Shaping a minibinder against an LTXXQ motif family protein

An aspartate sits beside a valine on one of the target's helices, putting a negative charge right next to a nonpolar patch. The target is an LTXXQ motif family protein from Marinoscillum, possibly a single domain of it, and the binder is a helical miniprotein of 67 residues. All structures here are modelled, and each effect on binding is a computed judgment of the interface, not a measurement.

Target sequence: MNALKVTMFAALICLGYQGMAQRGSFDPAERVSQEKQNVLESMEDLTEDQQVVIDQIYENHLEKVQEITASTDGPSPEVREKMMVINKEKNELMKDVLSDEQYAKYEQLIARKGRGPRGK

Starting binder: SEEEERLMRIVRRLARRVGLEDEIIRLYEELERQGYPFEEIIVILLSIVIEALIEMMRRRRGEGASQ

Predicted complex (target, then binder):
């Protein structure tokens, strides 16, 4: 089993579940899990000790995302503000664990490079 | 092992930032005495330290400490 199969599996889950997501958009918890997988798979210079710590940072982050989304009935300015706070906290933890060069790459990865205009 | 030593160094460094290093060391020793493998111990310690770091960050913003 290699990293390419894991990446394809995660992408298929997101795209193949479009019919199951009839309640709306993708689940925020699923997006956190995808970001974690993207970070762990794309940053080839992570040591095993860094990977263990990153796993726990994301586990904590996921719990907080689930608490925020469980306490409300959908997006709102309050939910958005709470999400911004915990995202900042996650990034500060990541900055503490990663080298400066690794953190810069991490920031590019989480900026969702496929969102905006053309890649040029 | 070298990997375990590096990981504990990270945990202890983070714990020092929140004043929990002695408590983390004592908890490590107790869990080891109880027979937990290192992989389970480190998850427990990181969970505690990460939450404590988040609480420290929130206090720095003055959300409940300065009143």
């Amino acid at each position: 089993m290699n990293a390419l199969k894991v990446t394809m599996f995660a992408a298929l889950i997101c795209l193949g579940y479009q019919g199951m997501a009839q309640r709306g958009s993708f689940d925020p918890a699923e997006r956190v899990s995808q970001e974690k997988q993207n970070v762990l798979e794309s940053m080839e210079d992570l040591t095993e000790d860094q990977q263990v710590v990153i796993d726990q940072i994301y586990e904590n982050h996921l719990e907080k995302v689930q608490e925020i989304t469980a306490s409300t009935d959908g997006p709102s300015p309050e939910v958005r503000e709470k999400m911004m706070v915990i995202n900042k906290e996650k990034n500060e933890l990541m900055k503490d664990v990663l080298s400066d060069e690794q953190y810069a790459k991490y920031e590019q990865l989480i900026a969702r490079k496929g969102r905006g205009p053309r890649g040029k | 092992s070298e990997e375990e030593e590096r990981l504990m160094r990270i945990v202890r460094r983070l714990a020092r930032r929140v004043g929990l290093e002695d408590e983390i060391i004592r908890l490590y020793e107790e869990l080891e005495r109880q027979g937990y493998p290192f992989e389970e111990i480190i998850v427990i310690l990181l969970s505690i330290v990460i939450e404590a770091l988040i609480e420290m960050m929130r206090r720095r913003r003055g959300e409940g400490a300065s009143q």

The aspartate is target D96. At the start, binder helix 1 lies against target D49, V52 and V53 and reaches D96 through R17, while helix 3 runs across target Q56, I57, N60, K64, E89 and L93. Each step alters the reference, meaning the best design so far, and is compared with it. Changes always refer to binder residues.

Step 1. Binder L53, on helix 3, rests on target L93, while S66, in a loop, has no steady contact. What does L53->Y/S66->N do?

Result: Predicted affinity increases, and the pair is carried forward. Y53 stays on L93 and adds a hydrogen bond to target D96, while N66 remains free. Binder I50 gains contact with L93 as M57 loses it. Tyrosine can serve both a nonpolar and an acidic neighbor, but neither change can be credited separately here.

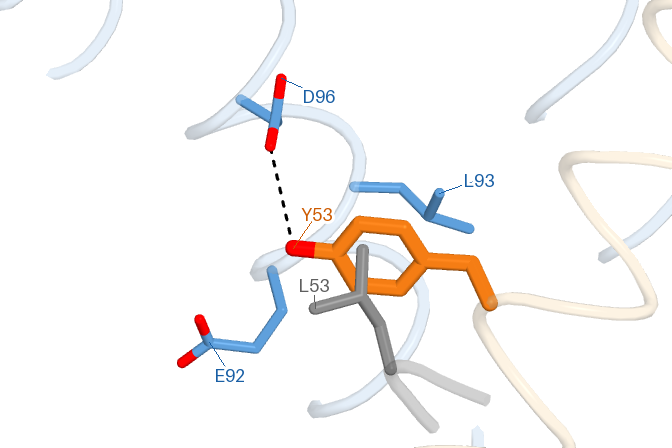
L53->Y with target E92, L93 and D96, showing the old side chain in gray, the new one in orange and target residues in blue. Only one of the repeated predictions is pictured each time, with dashes for its possible hydrogen bonds; the text goes by what most predictions agree on, which may be fewer bonds.

Step 2. Binder E39, on helix 3, has no lasting contact with the target. How does the charge reversal E39->R fare?

Result: The calculation favors it, and R39 joins the reference. The arginine only grazes target V52 in this model. A plausible explanation is that a positive charge suits the region around target E48 and D49 better than another acid does.

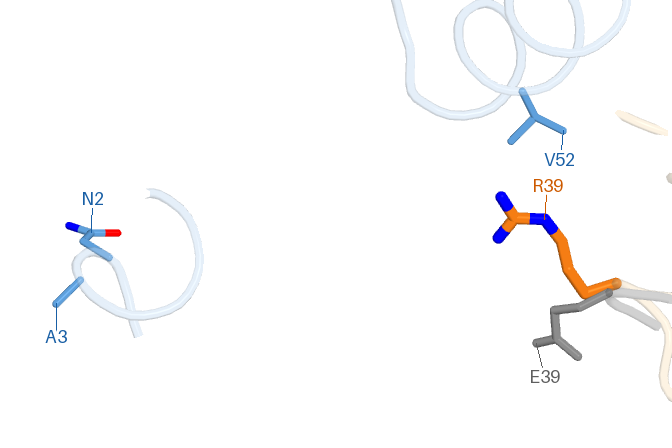
E39->R with target N2, A3 and V52.

Step 3. Binder G64 lies in a loop with no steady hold on the target. What follows from G64->P?

Result: Predicted affinity is essentially unchanged, and the reference keeps glycine. Proline makes no steady contact either, so stiffening this loop probably matters little to the interface.

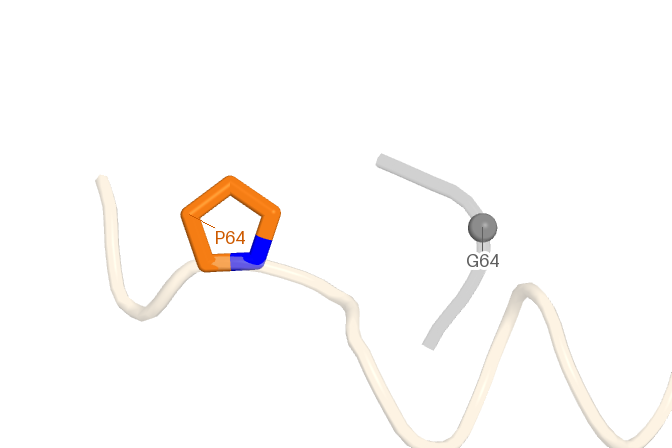
G64->P, with no target residue near enough to be drawn.

Step 4. Binder L14, on helix 1, lies against target D96, and L46, on helix 3, against V53 and Q56. What happens with L14->N/L46->P?

Result: The pair is strongly disfavored by the calculation and is dropped. No reliable binding arrangement emerges. Asparagine removes nonpolar surface and proline tends to break a helix, so either could be responsible.

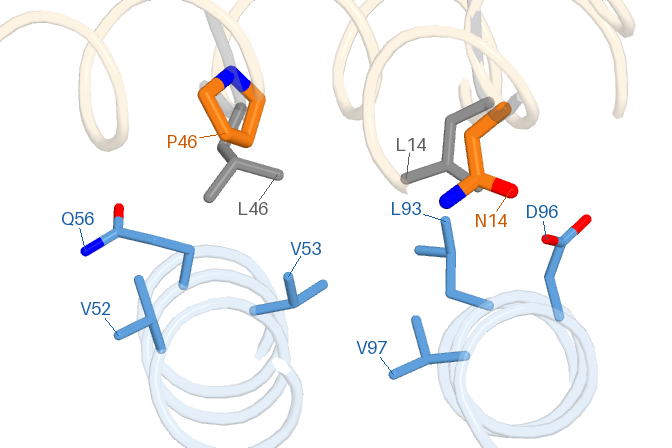
L14->N/L46->P laid onto the reference pose, with target V52, V53, Q56, L93, D96 and V97.

Step 5. On helix 3, binder I50 covers target Q56, I57 and N60, while E51 forms a hydrogen bond to N60 and a salt bridge with K64. What is the effect of I50->T/E51->F?

Result: Predicted affinity decreases sharply, and the reference stands. The binder cannot be placed with confidence. Threonine offers less nonpolar bulk, and phenylalanine can supply neither of the glutamate's polar interactions, but their shares of the loss are unknown.

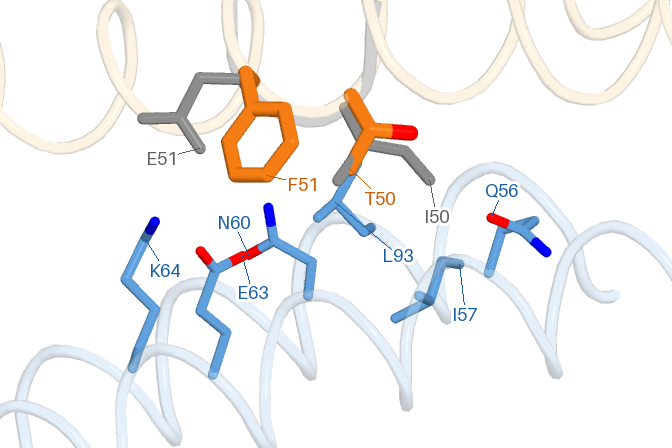
I50->T/E51->F laid onto the reference pose, with target Q56, I57, N60, E63, K64 and L93.

Step 6. Binder M57, on helix 3, lies along target E89 and E92. How does M57->F compare?

Result: The calculation disfavors it heavily, so methionine stays. F57 touches the same glutamates, and the contacts therefore do not explain the loss. Perhaps a rigid ring fits this surface less well than a slender, flexible chain.

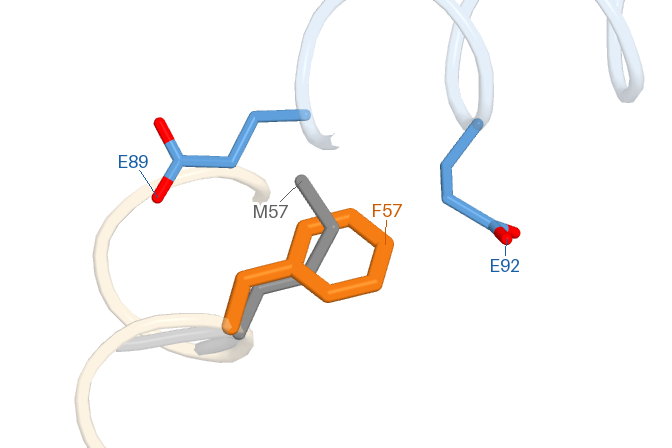
M57->F with target E89 and E92.

Step 7. Binder V43, on helix 3, touches target Q56, and M57 meets E89 and E92. What comes of V43->P/M57->L?

Result: There is a large decrease in predicted affinity, and neither change is kept. P43 has no steady contact, and L57 lies against target D96 instead of the glutamates. Proline may distort the helix, or branched leucine may fit poorly, or both.

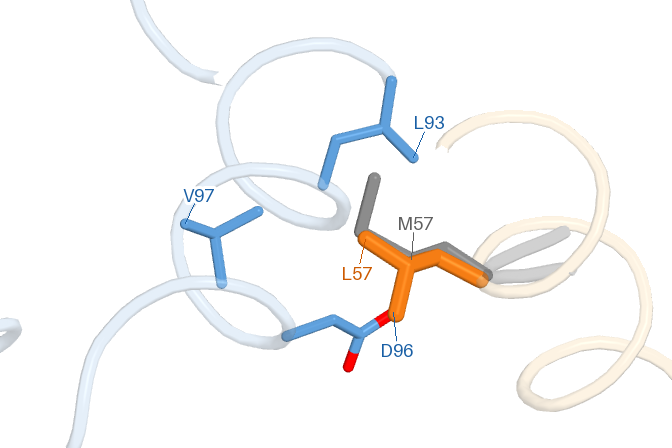
M57->L with target L93, D96 and V97.

Step 8. Binder I42, on helix 3, only brushes target V52. What does I42->D bring?

Result: It is strongly disfavored by the calculation and set aside. The binder adopts a different pose, in which D42 forms a hydrogen bond to target N60 and a salt bridge with K64. Isoleucine may have been supporting the binder's own fold. New polar contacts are no sign of progress when the original arrangement is lost.

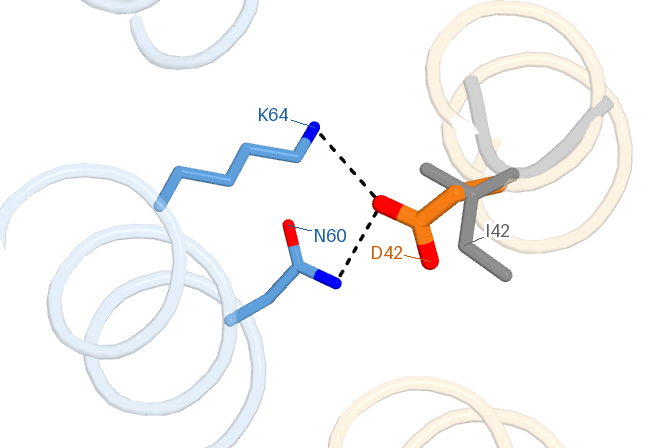
I42->D with target N60 and K64.

Step 9. Binder E3, on helix 1, lightly touches target E48 and D49, while L46 sits on V53 and Q56. How does E3->V/L46->R turn out?

Result: Predicted affinity decreases steeply, and the pair is discarded. The model finds no dependable pose. Forcing a long, charged side chain against target V53 is a likely cause, although E3->V may contribute.

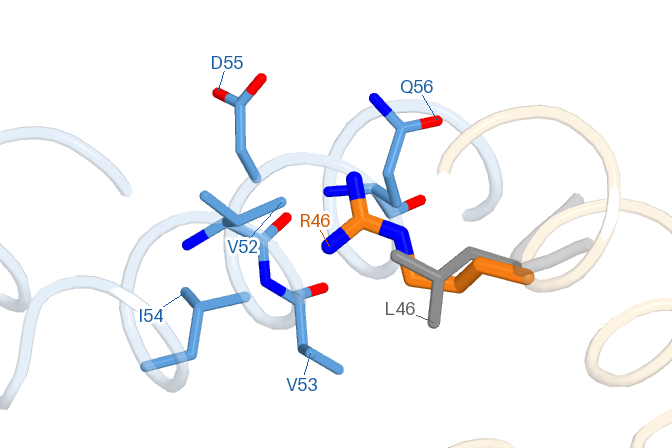
L46->R laid onto the reference pose, with target V52, V53, I54, D55 and Q56.

Step 10. Binder I10, on helix 1, presses against target D49 and V53. What does its isomer do in I10->L?

Result: Predicted affinity increases, and L10 enters the reference. Leucine keeps the same partners, and nearby binder L14 now reaches target V97. Leucine branches farther from the backbone and suits helices better, which may let helix 1 settle more snugly.

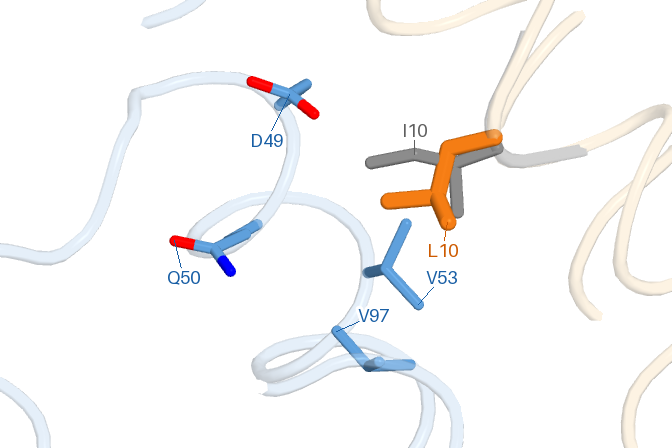
I10->L with target D49, Q50, V53 and V97.

Step 11. Binder L14 now rests on target D96 and V97, and I50 on Q56, I57 and N60. What is the outcome of L14->Q/I50->S?

Result: The calculation strongly disfavors the pair, leaving the reference intact. No trustworthy pose is found. Both changes put polar groups against nonpolar target residues, which probably weakens the packing. This echoes steps 4 and 5, though neither position has been changed alone.

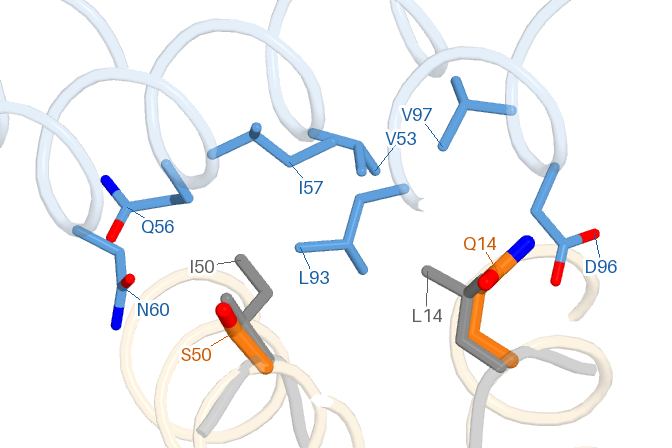
L14->Q/I50->S laid onto the reference pose, with target V53, Q56, I57, N60, L93, D96 and V97.

Step 12. Binder R17, on helix 1, leans on target D96 and forms a salt bridge with it. What happens with R17->I?

Result: Predicted affinity stays about level, and R17 is retained. Isoleucine still touches D96, but the salt bridge is gone and binder L14 loses its contact with that aspartate. This charge pair appears dispensable, perhaps because water competes for it.

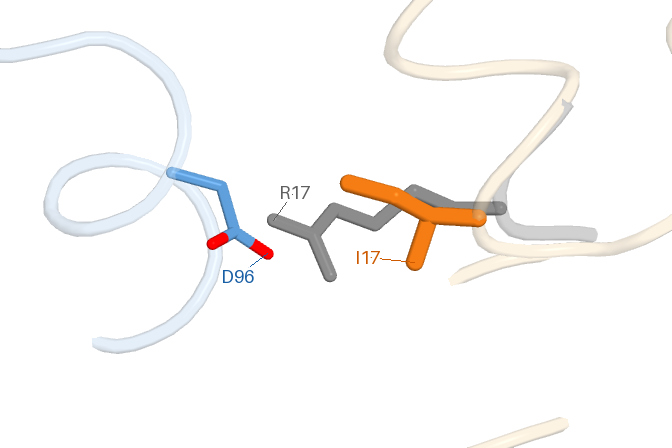
R17->I with target D96.

Step 13. Binder E51 engages target N60 by a hydrogen bond and K64 by a salt bridge. How does the shorter acid of E51->D perform?

Result: The calculation has no real preference, so E51 remains. Aspartate makes the same interactions, suggesting that these target side chains can accommodate either length.

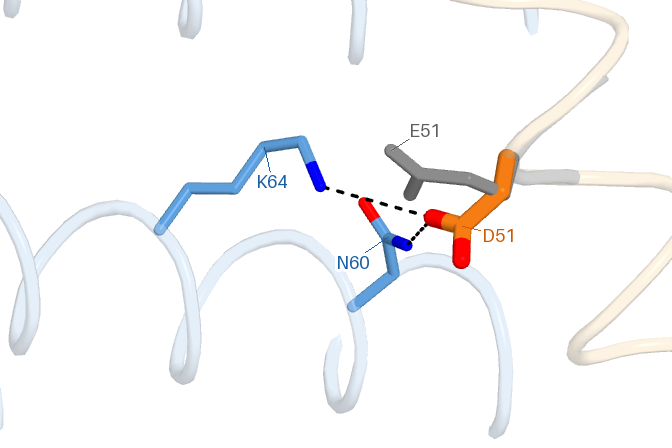
E51->D with target N60 and K64.

Step 14. Binder Y53 lies on target L93 and D96 and donates a hydrogen bond to D96. What does the reversion Y53->L do?

Result: Predicted affinity hardly moves, and the reference keeps tyrosine. Leucine touches L93 but not D96, and binder M57 regains L93. The hydrogen bond thus seems unnecessary in this design, which cautions against crediting it with the gain in step 1.

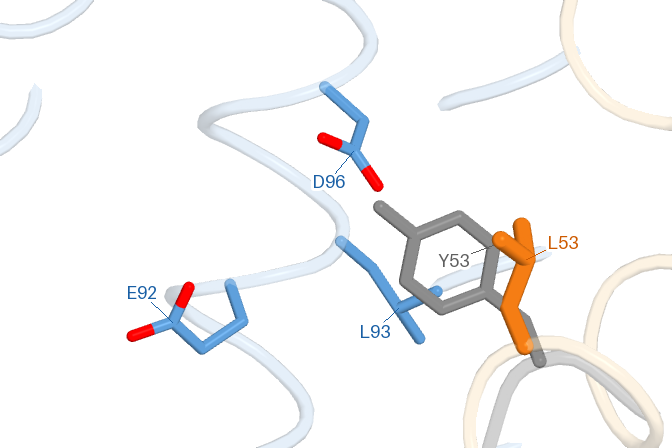
Y53->L with target E92, L93 and D96.

Step 15. Binder M57 lies against the acidic target residues E89 and E92. What is the effect of M57->R?

Result: Predicted affinity decreases, and the change is not adopted. Arginine merely skims E92 and forms no salt bridge. Together with step 6, this suggests that methionine's close fit along the glutamate side chains counts for more than an opposite charge.

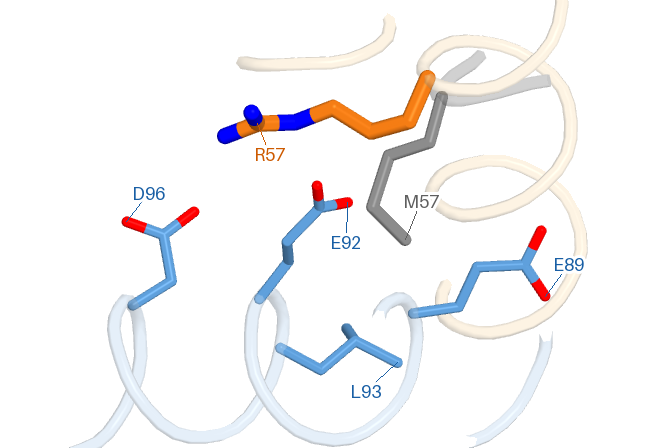
M57->R with target E89, E92, L93 and D96.

Step 16. Binder L7, on helix 1, sits against target D49 and V52, while Y53 meets L93 and D96. What follows from L7->N/Y53->L?

Result: The pair is heavily disfavored by the calculation and is not kept. The binder has no convincing placement. Since Y53->L alone was neutral on this same reference, the loss points to L7->N. Small, polar asparagine probably cannot cover target V52 as leucine does.

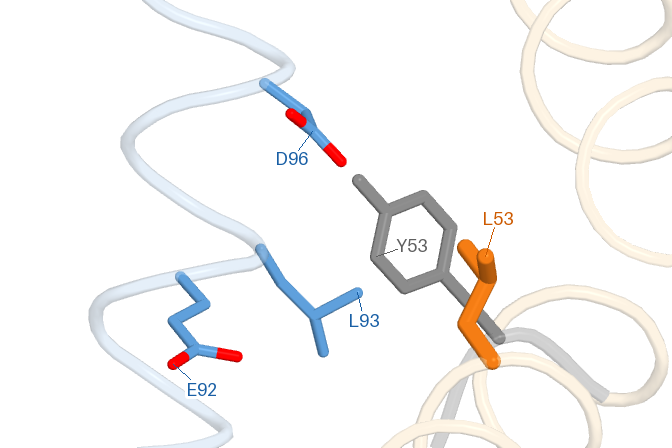
Y53->L with target E92, L93 and D96.

Step 17. Binder Y53 touches target L93 and bonds to D96 through its hydroxyl. How does Y53->E fare?

Result: Predicted affinity is about the same, so Y53 stays. Glutamate still touches L93, though its charge sits close to the like charge of D96. Binder I50 and M57 both gain contact with L93, which may offset any repulsion.

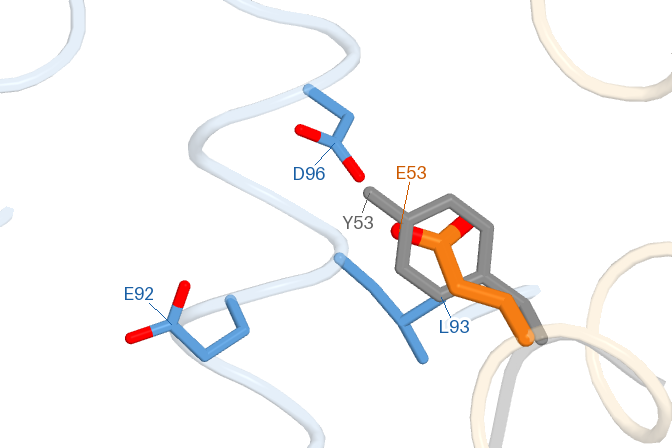
Y53->E with target E92, L93 and D96.

Step 18. Binder L7 rests on target D49 and V52, and in the current reference R39 forms a salt bridge with E48. What comes of L7->R/R39->F?

Result: Predicted affinity decreases greatly, and both changes are dropped. R7 only grazes V52, and F39 has no steady partner. Binder R13 also loses its hydrogen bond to the backbone of target D96, L14 leaves V97, and V43 leaves Q56. Contacts thus loosen along both helices. Losing L7 is a plausible cause given step 16, but R39->F may share the blame.

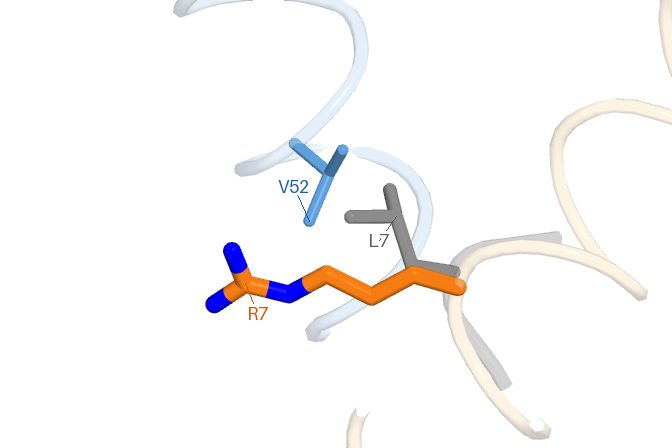
L7->R with target V52.

Step 19. Binder R39 pairs with target E48, and R61, on helix 3, just reaches V85. What does R39->K/R61->F do?

Result: The calculation rates it about equal, and the reference is unchanged. K39 makes no steady contact, while F61 settles against target K88. Lysine's positive charge may suffice without a fixed salt bridge, or a loss at one position may cancel a gain at the other.

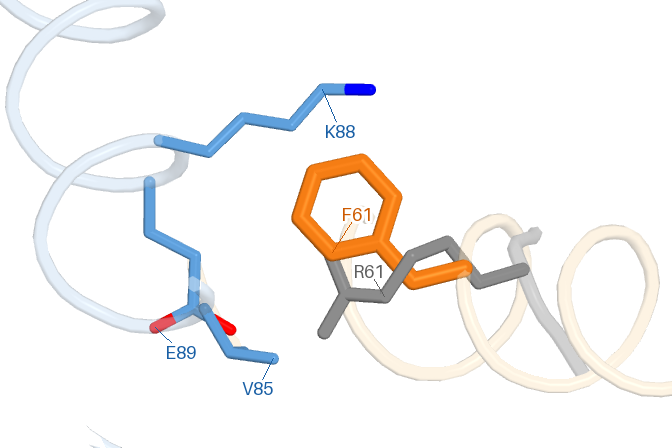
R61->F with target V85, K88 and E89.

The best design overall is the one from step 10, carrying I10->L/E39->R/L53->Y/S66->N. The calculation favors it strongly over the start and models its interface with confidence.

Final binder: SEEEERLMRLVRRLARRVGLEDEIIRLYEELERQGYPFREIIVILLSIVIEAYIEMMRRRRGEGANQ

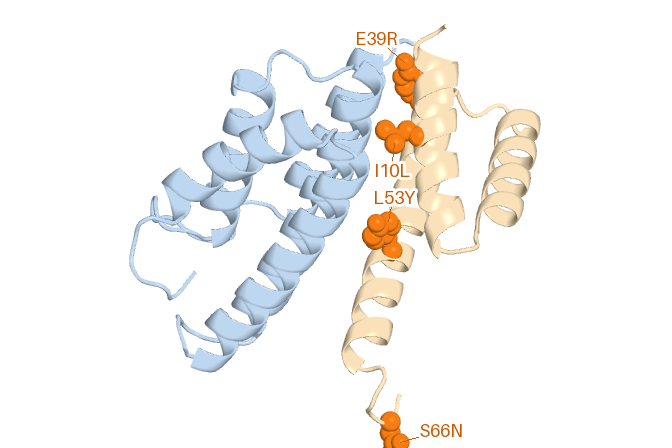
The whole final complex, with the target in pale blue, the binder in pale orange and side chains that differ from the start as orange spheres.

For this target, the predictions favor a nonpolar face spread over binder helices 1 and 3. Binder L7 and L10 cover target D49, V52 and V53, with leucine preferred to isoleucine at 10. Binder L14 meets target D96 and V97, L46 meets V53 and Q56, and I50 spans Q56, I57 and N60, though the evidence for these positions comes only from paired changes. At binder 57, methionine is favored over phenylalanine or arginine against target E89 and E92.

Around this face, the predictions favor arginine over glutamate at binder 39, near target E48, and accept either acid at 51, facing target N60 and K64. Binder positions 17 and 53 are more forgiving, since each can give up its polar bond to target D96 with little predicted cost. The things to avoid, by these calculations, are polar or charged replacements in the nonpolar face, aspartate at binder 42, and probably proline within helix 3.